# Reading a nanobody interface, mutation by mutation

## The starting interface

The target was an antibiotic biosynthesis monooxygenase from Phyllobacteriaceae, and its sequence may cover only one domain of the protein. The binder was a nanobody, a single antibody domain that contacts its target mainly through three loops, CDR1, CDR2 and CDR3. Every structure and every effect on binding described here came from a prediction model, not from a laboratory test, so whether any of these designs really binds is unknown. Residues are numbered sequentially along each chain.

Target: MTQQKQRDWDRAPCAFFWEYKVAPEKAAEFEAFYGASGRWAQLYSRSDAFIRTELFRDPDDPTRYRTGDYWKSRDSFLEFLRDYSDPYDELGAECNEISQERTSAGMLLVEV

Starting nanobody: EVQLVESGGGLVQAGGSLRLSCVASGIVKSSIFQAWYRQPPGNERDWVATIIRRNTFYADSVKGRFTVSRDNAKNTLYLQMNSLEPEDTATYYCWDGTNNIWGQGTLVTVSS

A model of the two together, with the target as the first chain:
Amino acid sequence: MTQQKQRDWDRAPCAFFWEYKVAPEKAAEFEAFYGASGRWAQLYSRSDAFIRTELFRDPDDPTRYRTGDYWKSRDSFLEFLRDYSDPYDELGAECNEISQERTSAGMLLVEV
Amino acid sequence: EVQLVESGGGLVQAGGSLRLSCVASGIVKSSIFQAWYRQPPGNERDWVATIIRRNTFYADSVKGRFTVSRDNAKNTLYLQMNSLEPEDTATYYCWDGTNNIWGQGTLVTVSS
């Protein structure tokens, strides 16, 4: 990979996506943390580089959710992690106490 | 150039344990965002675990049995795998999201 390609990845808009299985009785709790206006999105919004969180439900399987966290660049998310490390670590610890099933994770370049 | 090398794979009986290591060399950026993936024979690559700063996230299929951790002094990412099952047989890859690079993989074979 050339240095120019590496820089393009570092500065291109990206989304971090996750897939979850969520029992219907847990959906409200899940959305309070992971939804478009949830606690993670609220924390991310303290950075000018955060764009949005989107929440998707599978129309054929109401227990399947996907989230996308959109950032102006991968580098900007890494800056957020450095600049807001304490509240990030604290919210992560709270979420570890919440029962949830994750089935996949990844990162994509996106157009915003 | 940053390179990742996995090690610690091998043949192990069901119920056994292995610890995988992923050593990074030539680091340009602090590695605060890393993950493990695995590719079972004849199948697609699956997400296993992610560590972002101090927060760890696990695929439901490995939660409670696998532990991801880091040794920052050694620039090494670990995957401790306990209670191994034949379904855990795969080539395991580390991914460094800070530098967006993959290792070459280490094979884990779990026999009955």

In the starting model, the binder lay across target helices and an adjoining strand region. From CDR1, K29 formed a salt bridge with target D75, I32 touched L81, and F33 sat against F16, F77 and L78. In CDR2, I52 lay against L81 and Y88, R53 and R54 both paired with D89, and F57 covered W18 and R102. Framework residue W47 added contacts with W18, R102, S104 and A105. In CDR3, the backbones of G97 and T98 hydrogen-bonded to R74, which N100 also touched. This design was the first baseline, and each trial changed two residues of the current baseline.

## CDR loops around R74, L81 and G92

Trial 1 combined I32->L in CDR1 with N100->E in CDR3, and the pair underperformed the baseline in silico by a wide margin. I32 had rested on target L81, and N100 on W9 and R74. The model found no trustworthy placement for the variant, so its contacts cannot explain the result. An acid near the positive R74 looks reasonable on charge alone. The baseline stood.

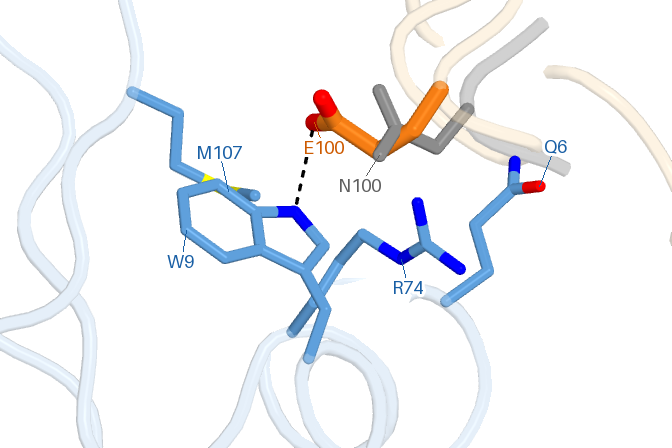
Close-up of N100->E near target residues Q6, W9, R74 and M107, with the old side chain in gray, the new one in orange and the target's residues in blue. In every panel, a dashed line is a polar contact in that particular model; a bond that most other predictions lack is treated as absent in the text.

Trial 2 paired N55->D in CDR2 with G97->E in CDR3. It, too, underperformed far below the baseline in silico, again without a reliable placement. N55 had sat against target G92, while the backbone of G97 hydrogen-bonded to R74. One possible reason is that D55 brought negative charge into the neighborhood of target D89. The baseline was kept.

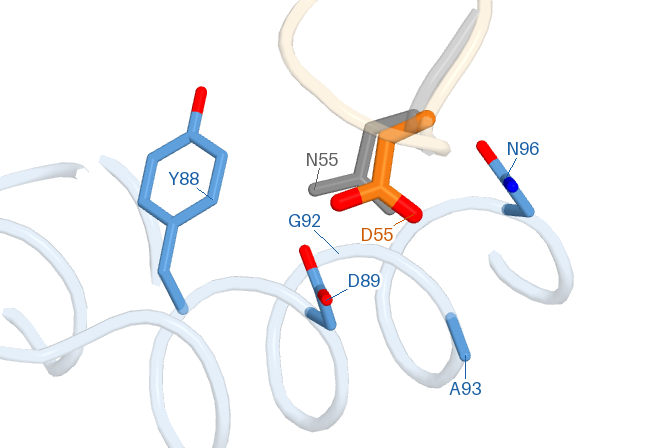
Close-up of N55->D, laid onto the earlier design's pose, near target residues Y88, D89, G92, A93 and N96.

Trial 3 joined I32->L to G97->L, and together they outperformed the baseline in silico. L32 kept the contact with target L81 and added R82. At position 97, where glycine had no side chain to offer, leucine reached F16, R74, L78 and M107, while the backbone hydrogen bond to R74 remained. The added greasy surface probably suited this largely nonpolar patch, though the two mutations were not separated. Both were carried forward in the new baseline.

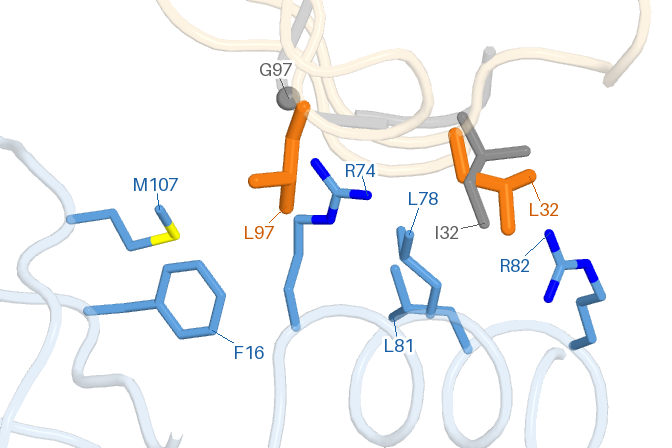
Close-up of G97->L and I32->L near target residues F16, R74, L78, L81, R82 and M107.

## From the D89 edge to the strand at T103

Trial 4 put I52->W beside R53->K, both in CDR2, and the result underperformed the baseline in silico by a large margin. I52 had nestled against target L81 and Y88; R53 had touched L81, S85 and Y88 and formed a salt bridge with D89. No dependable placement emerged for the variant. Lysine keeps the positive charge, so the much larger tryptophan may have been the harder fit, but that is only an inference. The baseline did not change.

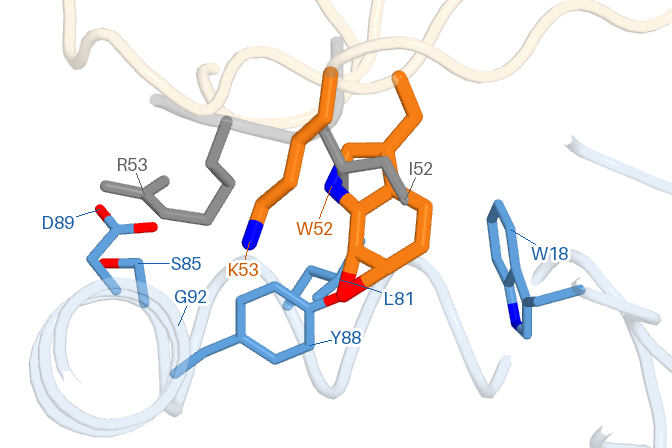
Close-up of I52->W and R53->K near target residues W18, L81, S85, Y88, D89 and G92.

Trial 5 tested F57->M in CDR2 with N100->E in CDR3, and this combination outperformed the baseline in silico. M57 held the same target neighbors as F57, W18 and R102. N100 had made only slight contact with R74 in this baseline, whereas E100 formed a salt bridge with it. Opposite charges plausibly helped. The same N100->E had done poorly in trial 1, beside a different partner and before L97 was present, so its effect may depend on context. Both mutations joined the baseline.

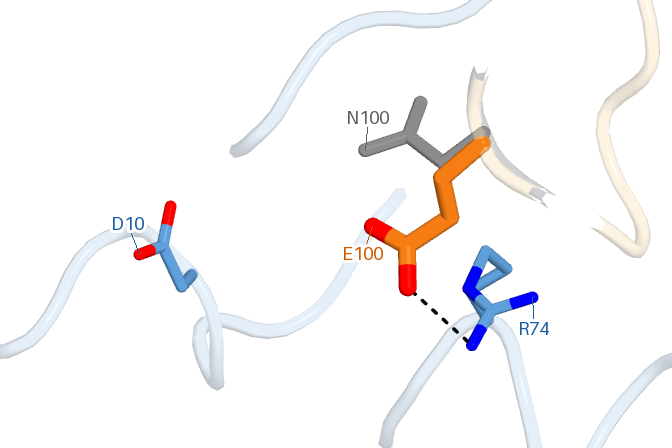
Close-up of N100->E near target residues D10 and R74.

Trial 6 brought together A59->H at the end of CDR2 and T98->F in CDR3. The double mutant outperformed the baseline in silico. A59 had hardly met target R102; the side chain of H59 hydrogen-bonded to the backbone of T103. T98 had touched only L78, while F98 spread over R74, F77, L78 and L81. Elsewhere, S30 gained a hydrogen bond to R82, and Y37 lost one to the backbone of A105. A large aromatic ring probably suited the nonpolar helix surface, although credit cannot be divided between the two changes. Both were carried forward.

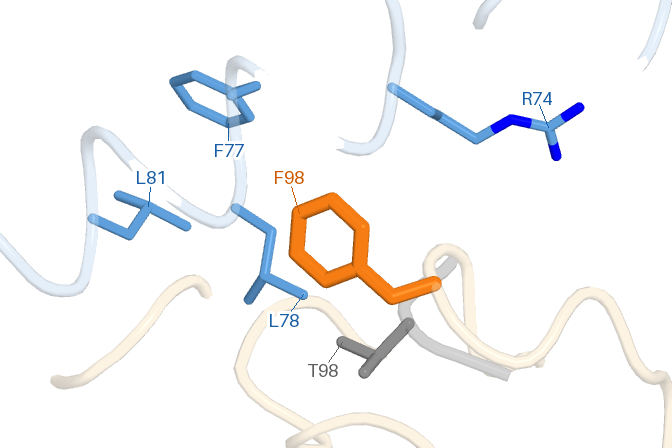
Close-up of T98->F near target residues R74, F77, L78 and L81.

## The helix face between R74 and D89

Trial 7 changed L32->R in CDR1 and F98->Y in CDR3, and it underperformed the baseline in silico by a wide margin. L32 had rested on target L78 and L81, next to the contacts F98 made with R74, F77, L78 and L81. The variant had no reliable placement. A likely problem was the charged arginine, which replaced a nonpolar side chain on a nonpolar surface. The baseline remained.

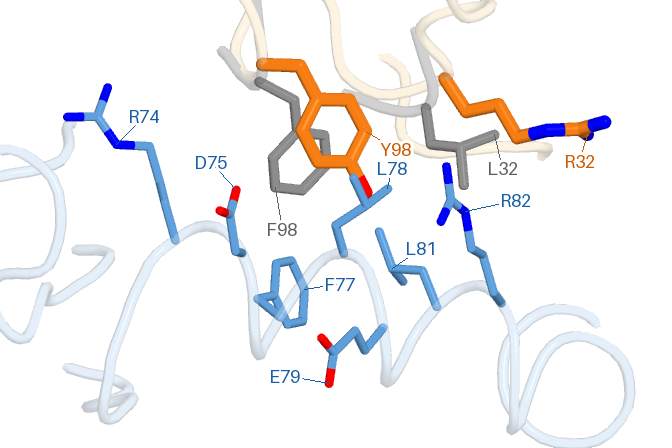
Close-up of F98->Y and L32->R, laid onto the earlier design's pose, near target residues R74, D75, F77, L78, E79, L81 and R82.

Trial 8 made H59->E and F98->I together, and in silico the variant underperformed far below the baseline. E59 lost the contact with target T103 that H59 had made. I98 still touched F16, R74, F77 and L78, and its backbone hydrogen-bonded to R74, but contact with L81 was gone. The whole binder also settled differently, and S30 lost its hydrogen bond to R82. Losing the histidine's polar contact may have contributed. Neither mutation was kept.

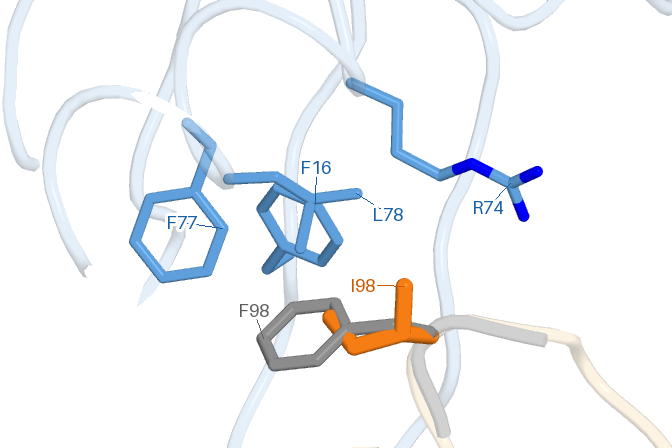
Close-up of F98->I, with the old binder laid onto the new pose, near target residues F16, R74, F77 and L78.

Trial 9 combined I52->F with R54->A in CDR2; it fell far short of the baseline, underperforming in silico. I52 had filled the space by target L81 and Y88, and R54 had lain against D89. The variant gave no placement worth trusting. Alanine removed a positive charge beside an acidic residue, which may be part of the reason. The baseline was unchanged.

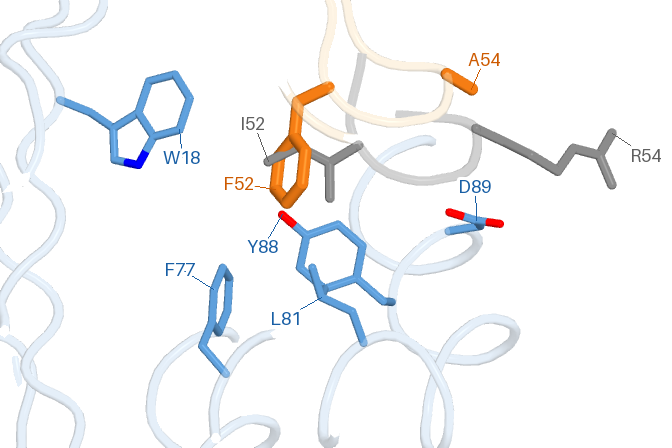
Close-up of I52->F and R54->A near target residues W18, F77, L81, Y88 and D89.

## CDR1 and CDR2 over W18 and F77

Trial 10 swapped T56->V and Y58->L in CDR2, and the pair underperformed the baseline in silico by a wide margin. Neither original residue did much at the interface: T56 only grazed target N96, as V56 did, and Y58 only grazed R102, which L58 did not reach. Yet the binder moved, with F33 leaving F16 for W18 and L81. These local contacts do not explain so large a drop. The baseline held.

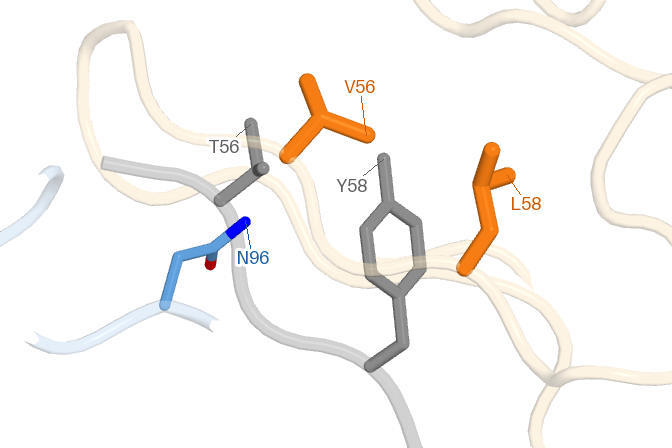
Close-up of T56->V and Y58->L near target residue N96.

Trial 11 tried F33->T in CDR1 with M57->Y in CDR2, a combination that underperformed greatly against the baseline in silico. F33 had covered target F16 and F77, but T33 met only W18. Y57 gained a hydrogen bond to R102 and lost W18. The binder also sat differently, and I52 left L81. Small, polar threonine was probably a poor substitute for an aromatic ring here. The baseline was retained.

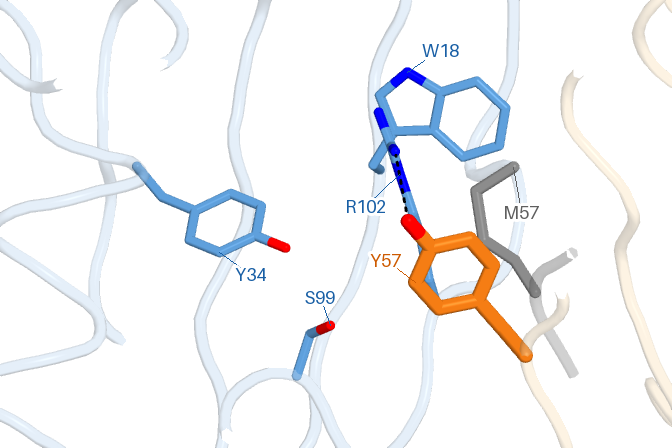
Close-up of M57->Y near target residues W18, Y34, S99 and R102.

Trial 12 paired L32->G with F33->M in CDR1, and again the outcome was a variant that underperformed the baseline in silico by far. G32 gave up the contacts with target L78 and L81. M33 kept F77 but exchanged F16 for W18. As the binder shifted, S30 lost its hydrogen bond to R82 and W47 moved off S104 and A105. Glycine's missing side chain probably left the nonpolar surface undercovered. The baseline stayed in place.

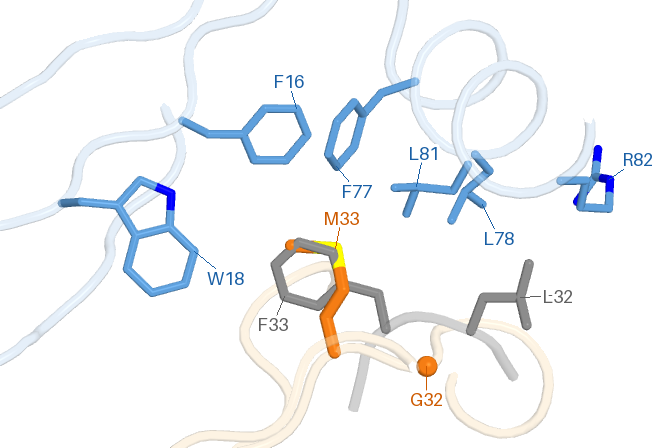
Close-up of F33->M and L32->G near target residues F16, W18, F77, L78, L81 and R82.

## CDR2 beside D89 and R102, CDR3 beside F16

Trial 13 replaced both neighboring arginines, R53->N and R54->K, and the variant underperformed the baseline in silico, though by less than a wide margin. N53 exchanged the salt bridge with target D89 for a hydrogen bond and lost contact with L81 and S85. K54 stayed against D89, and its backbone hydrogen-bonded to that residue. The shorter, uncharged asparagine was probably the weaker partner for D89. The baseline did not move.

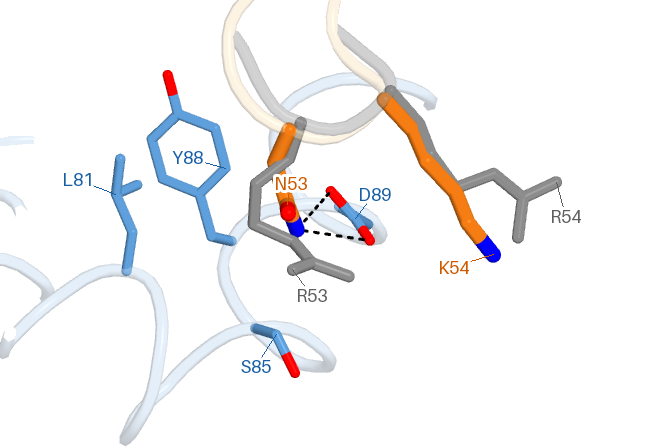
Close-up of R53->N and R54->K near target residues L81, S85, Y88 and D89.

Trial 14 set N55->T alongside M57->D, and the double mutant underperformed far below the baseline in silico. T55 made only faint contact with target Y88 and G92, where N55 had sat firmly. D57 formed a salt bridge with R102 but no longer touched W18. The new charge pair evidently did not make up for the other changes in the model, perhaps because small, charged aspartate cannot cover W18 as methionine did. Both mutations were dropped.

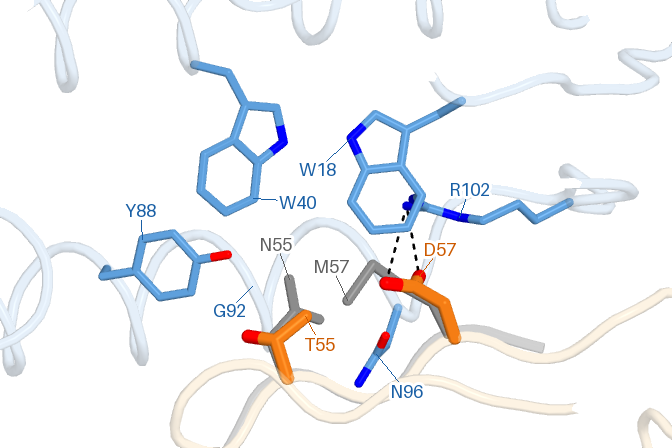
Close-up of M57->D and N55->T near target residues W18, W40, Y88, G92, N96 and R102.

Trial 15 joined I52->L in CDR2 to L97->Y in CDR3. In silico it underperformed the baseline by a large margin. L52 kept target Y88 but turned from L81 to W18 and F77. Y97 touched A105 in place of F16, R74 and M107. The hydrogen bonds from S30 to R82 and from H59 to the backbone of T103 also disappeared. Tyrosine's bulk and polar group may not have suited the space leucine filled. The baseline survived.

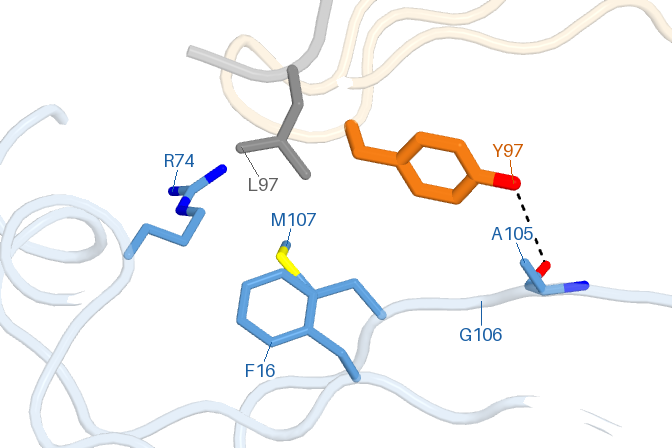
Close-up of L97->Y near target residues F16, R74, A105, G106 and M107.

## CDR1 and the charged contacts at D75, R74 and D89

Trial 16 united F33->I with R53->K, and the pair underperformed the baseline in silico by a wide margin. F33 had lain on target F16 and F77, while R53 had paired with D89 and touched L81, S85 and Y88. With no credible placement for the variant, the contacts give no firm cause; isoleucine's lack of an aromatic ring is one possibility. The baseline was left alone.

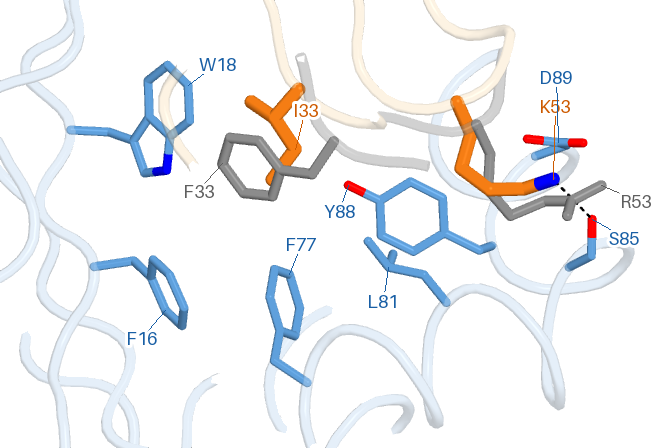
Close-up of R53->K and F33->I near target residues F16, W18, F77, L81, S85, Y88 and D89.

Trial 17 coupled R54->K in CDR2 with E100->T in CDR3, and the variant underperformed heavily in silico against the baseline. K54 still rested on target D89. T100, however, lost the salt bridge with R74 and only skimmed M107. The binder took up a different position, and L32 left both L78 and L81. Losing the negative charge opposite R74 was a likely contributor. The baseline persisted.

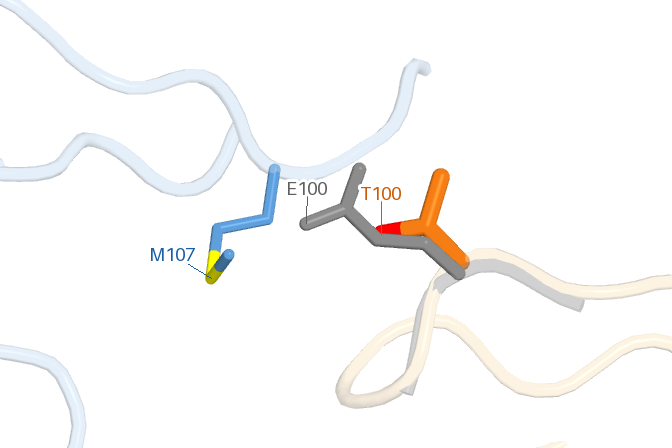
Close-up of E100->T, with the old binder laid onto the new pose, near target residue M107.

Trial 18 altered two neighbors in CDR1, K29->L and S30->W, and the result underperformed the baseline in silico by a wide margin. K29 had formed a salt bridge with target D75 and touched L78; S30 had hydrogen-bonded to R82. Neither replacement kept a lasting contact, and the binder shifted. Nonpolar side chains could not replace those polar interactions, which probably mattered. The baseline was again kept.

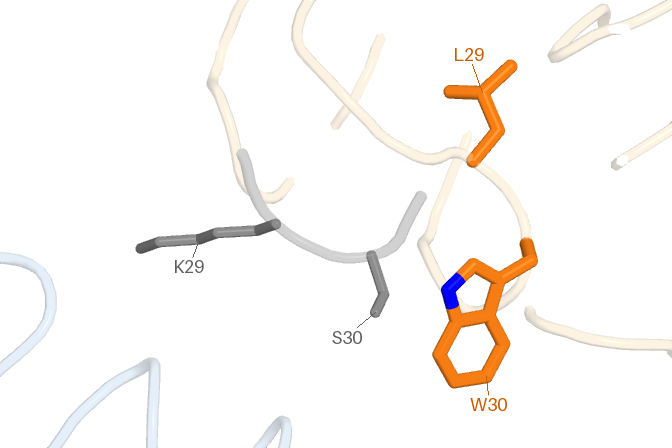
Close-up of K29->L and S30->W, with the old binder laid onto the new pose and no target residue close enough to be drawn.

## The complete interface

The overall best was therefore the baseline set in trial 6, carrying I32->L, F57->M, A59->H, G97->L, T98->F and N100->E. It outperformed the starting design in silico by a wide margin, and its predicted interface was confident.

Best design: EVQLVESGGGLVQAGGSLRLSCVASGIVKSSLFQAWYRQPPGNERDWVATIIRRNTMYHDSVKGRFTVSRDNAKNTLYLQMNSLEPEDTATYYCWDLFNEIWGQGTLVTVSS

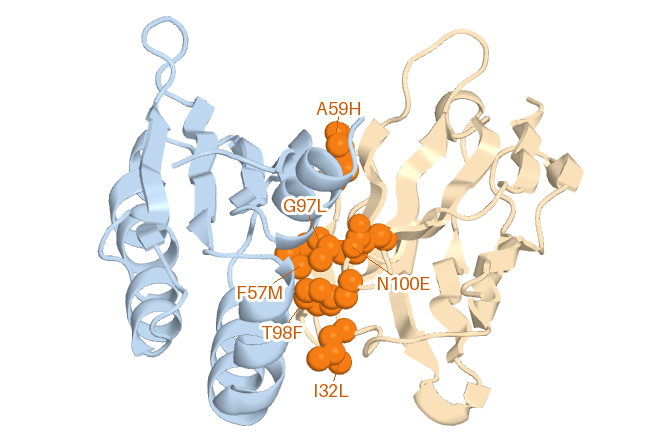
The whole final complex, with the target in pale blue, the binder in pale orange and the side chains that differ from the start shown as orange spheres.

## What this target wants from a binder

The predictions favor a nonpolar center. L32, F33, L97 and F98 together covered target F16, F77, L78, L81 and M107. At positions 32 and 97 they favor leucine, and at 33 and 98 phenylalanine; the polar, smaller or reshaped replacements tried there all underperformed, though always with a second mutation. I52 belongs to the same surface, and tryptophan, phenylalanine and leucine all did worse in its place, with the same caveat.

Around that center, the predictions favor matched charges: K29 facing target D75, R53 and R54 near D89, and E100 facing R74. Keeping the charge was not always enough, since both variants with R53->K fell short. E100 itself did well only in the later context.

Along the strand side, they favor M57 against target W18 and H59 reaching the backbone of T103. Tyrosine or aspartate at 57 gained a polar contact with R102 but lost W18. N55 also seems best left alone, since both replacements did poorly in their pairs.

What to avoid, then, is polar or undersized side chains in the nonpolar center, lost charges at its rim, and a new polar contact bought by uncovering W18. The drop after changing T56 and Y58 is a reminder that residues with little direct contact can still matter, for reasons the contacts do not show.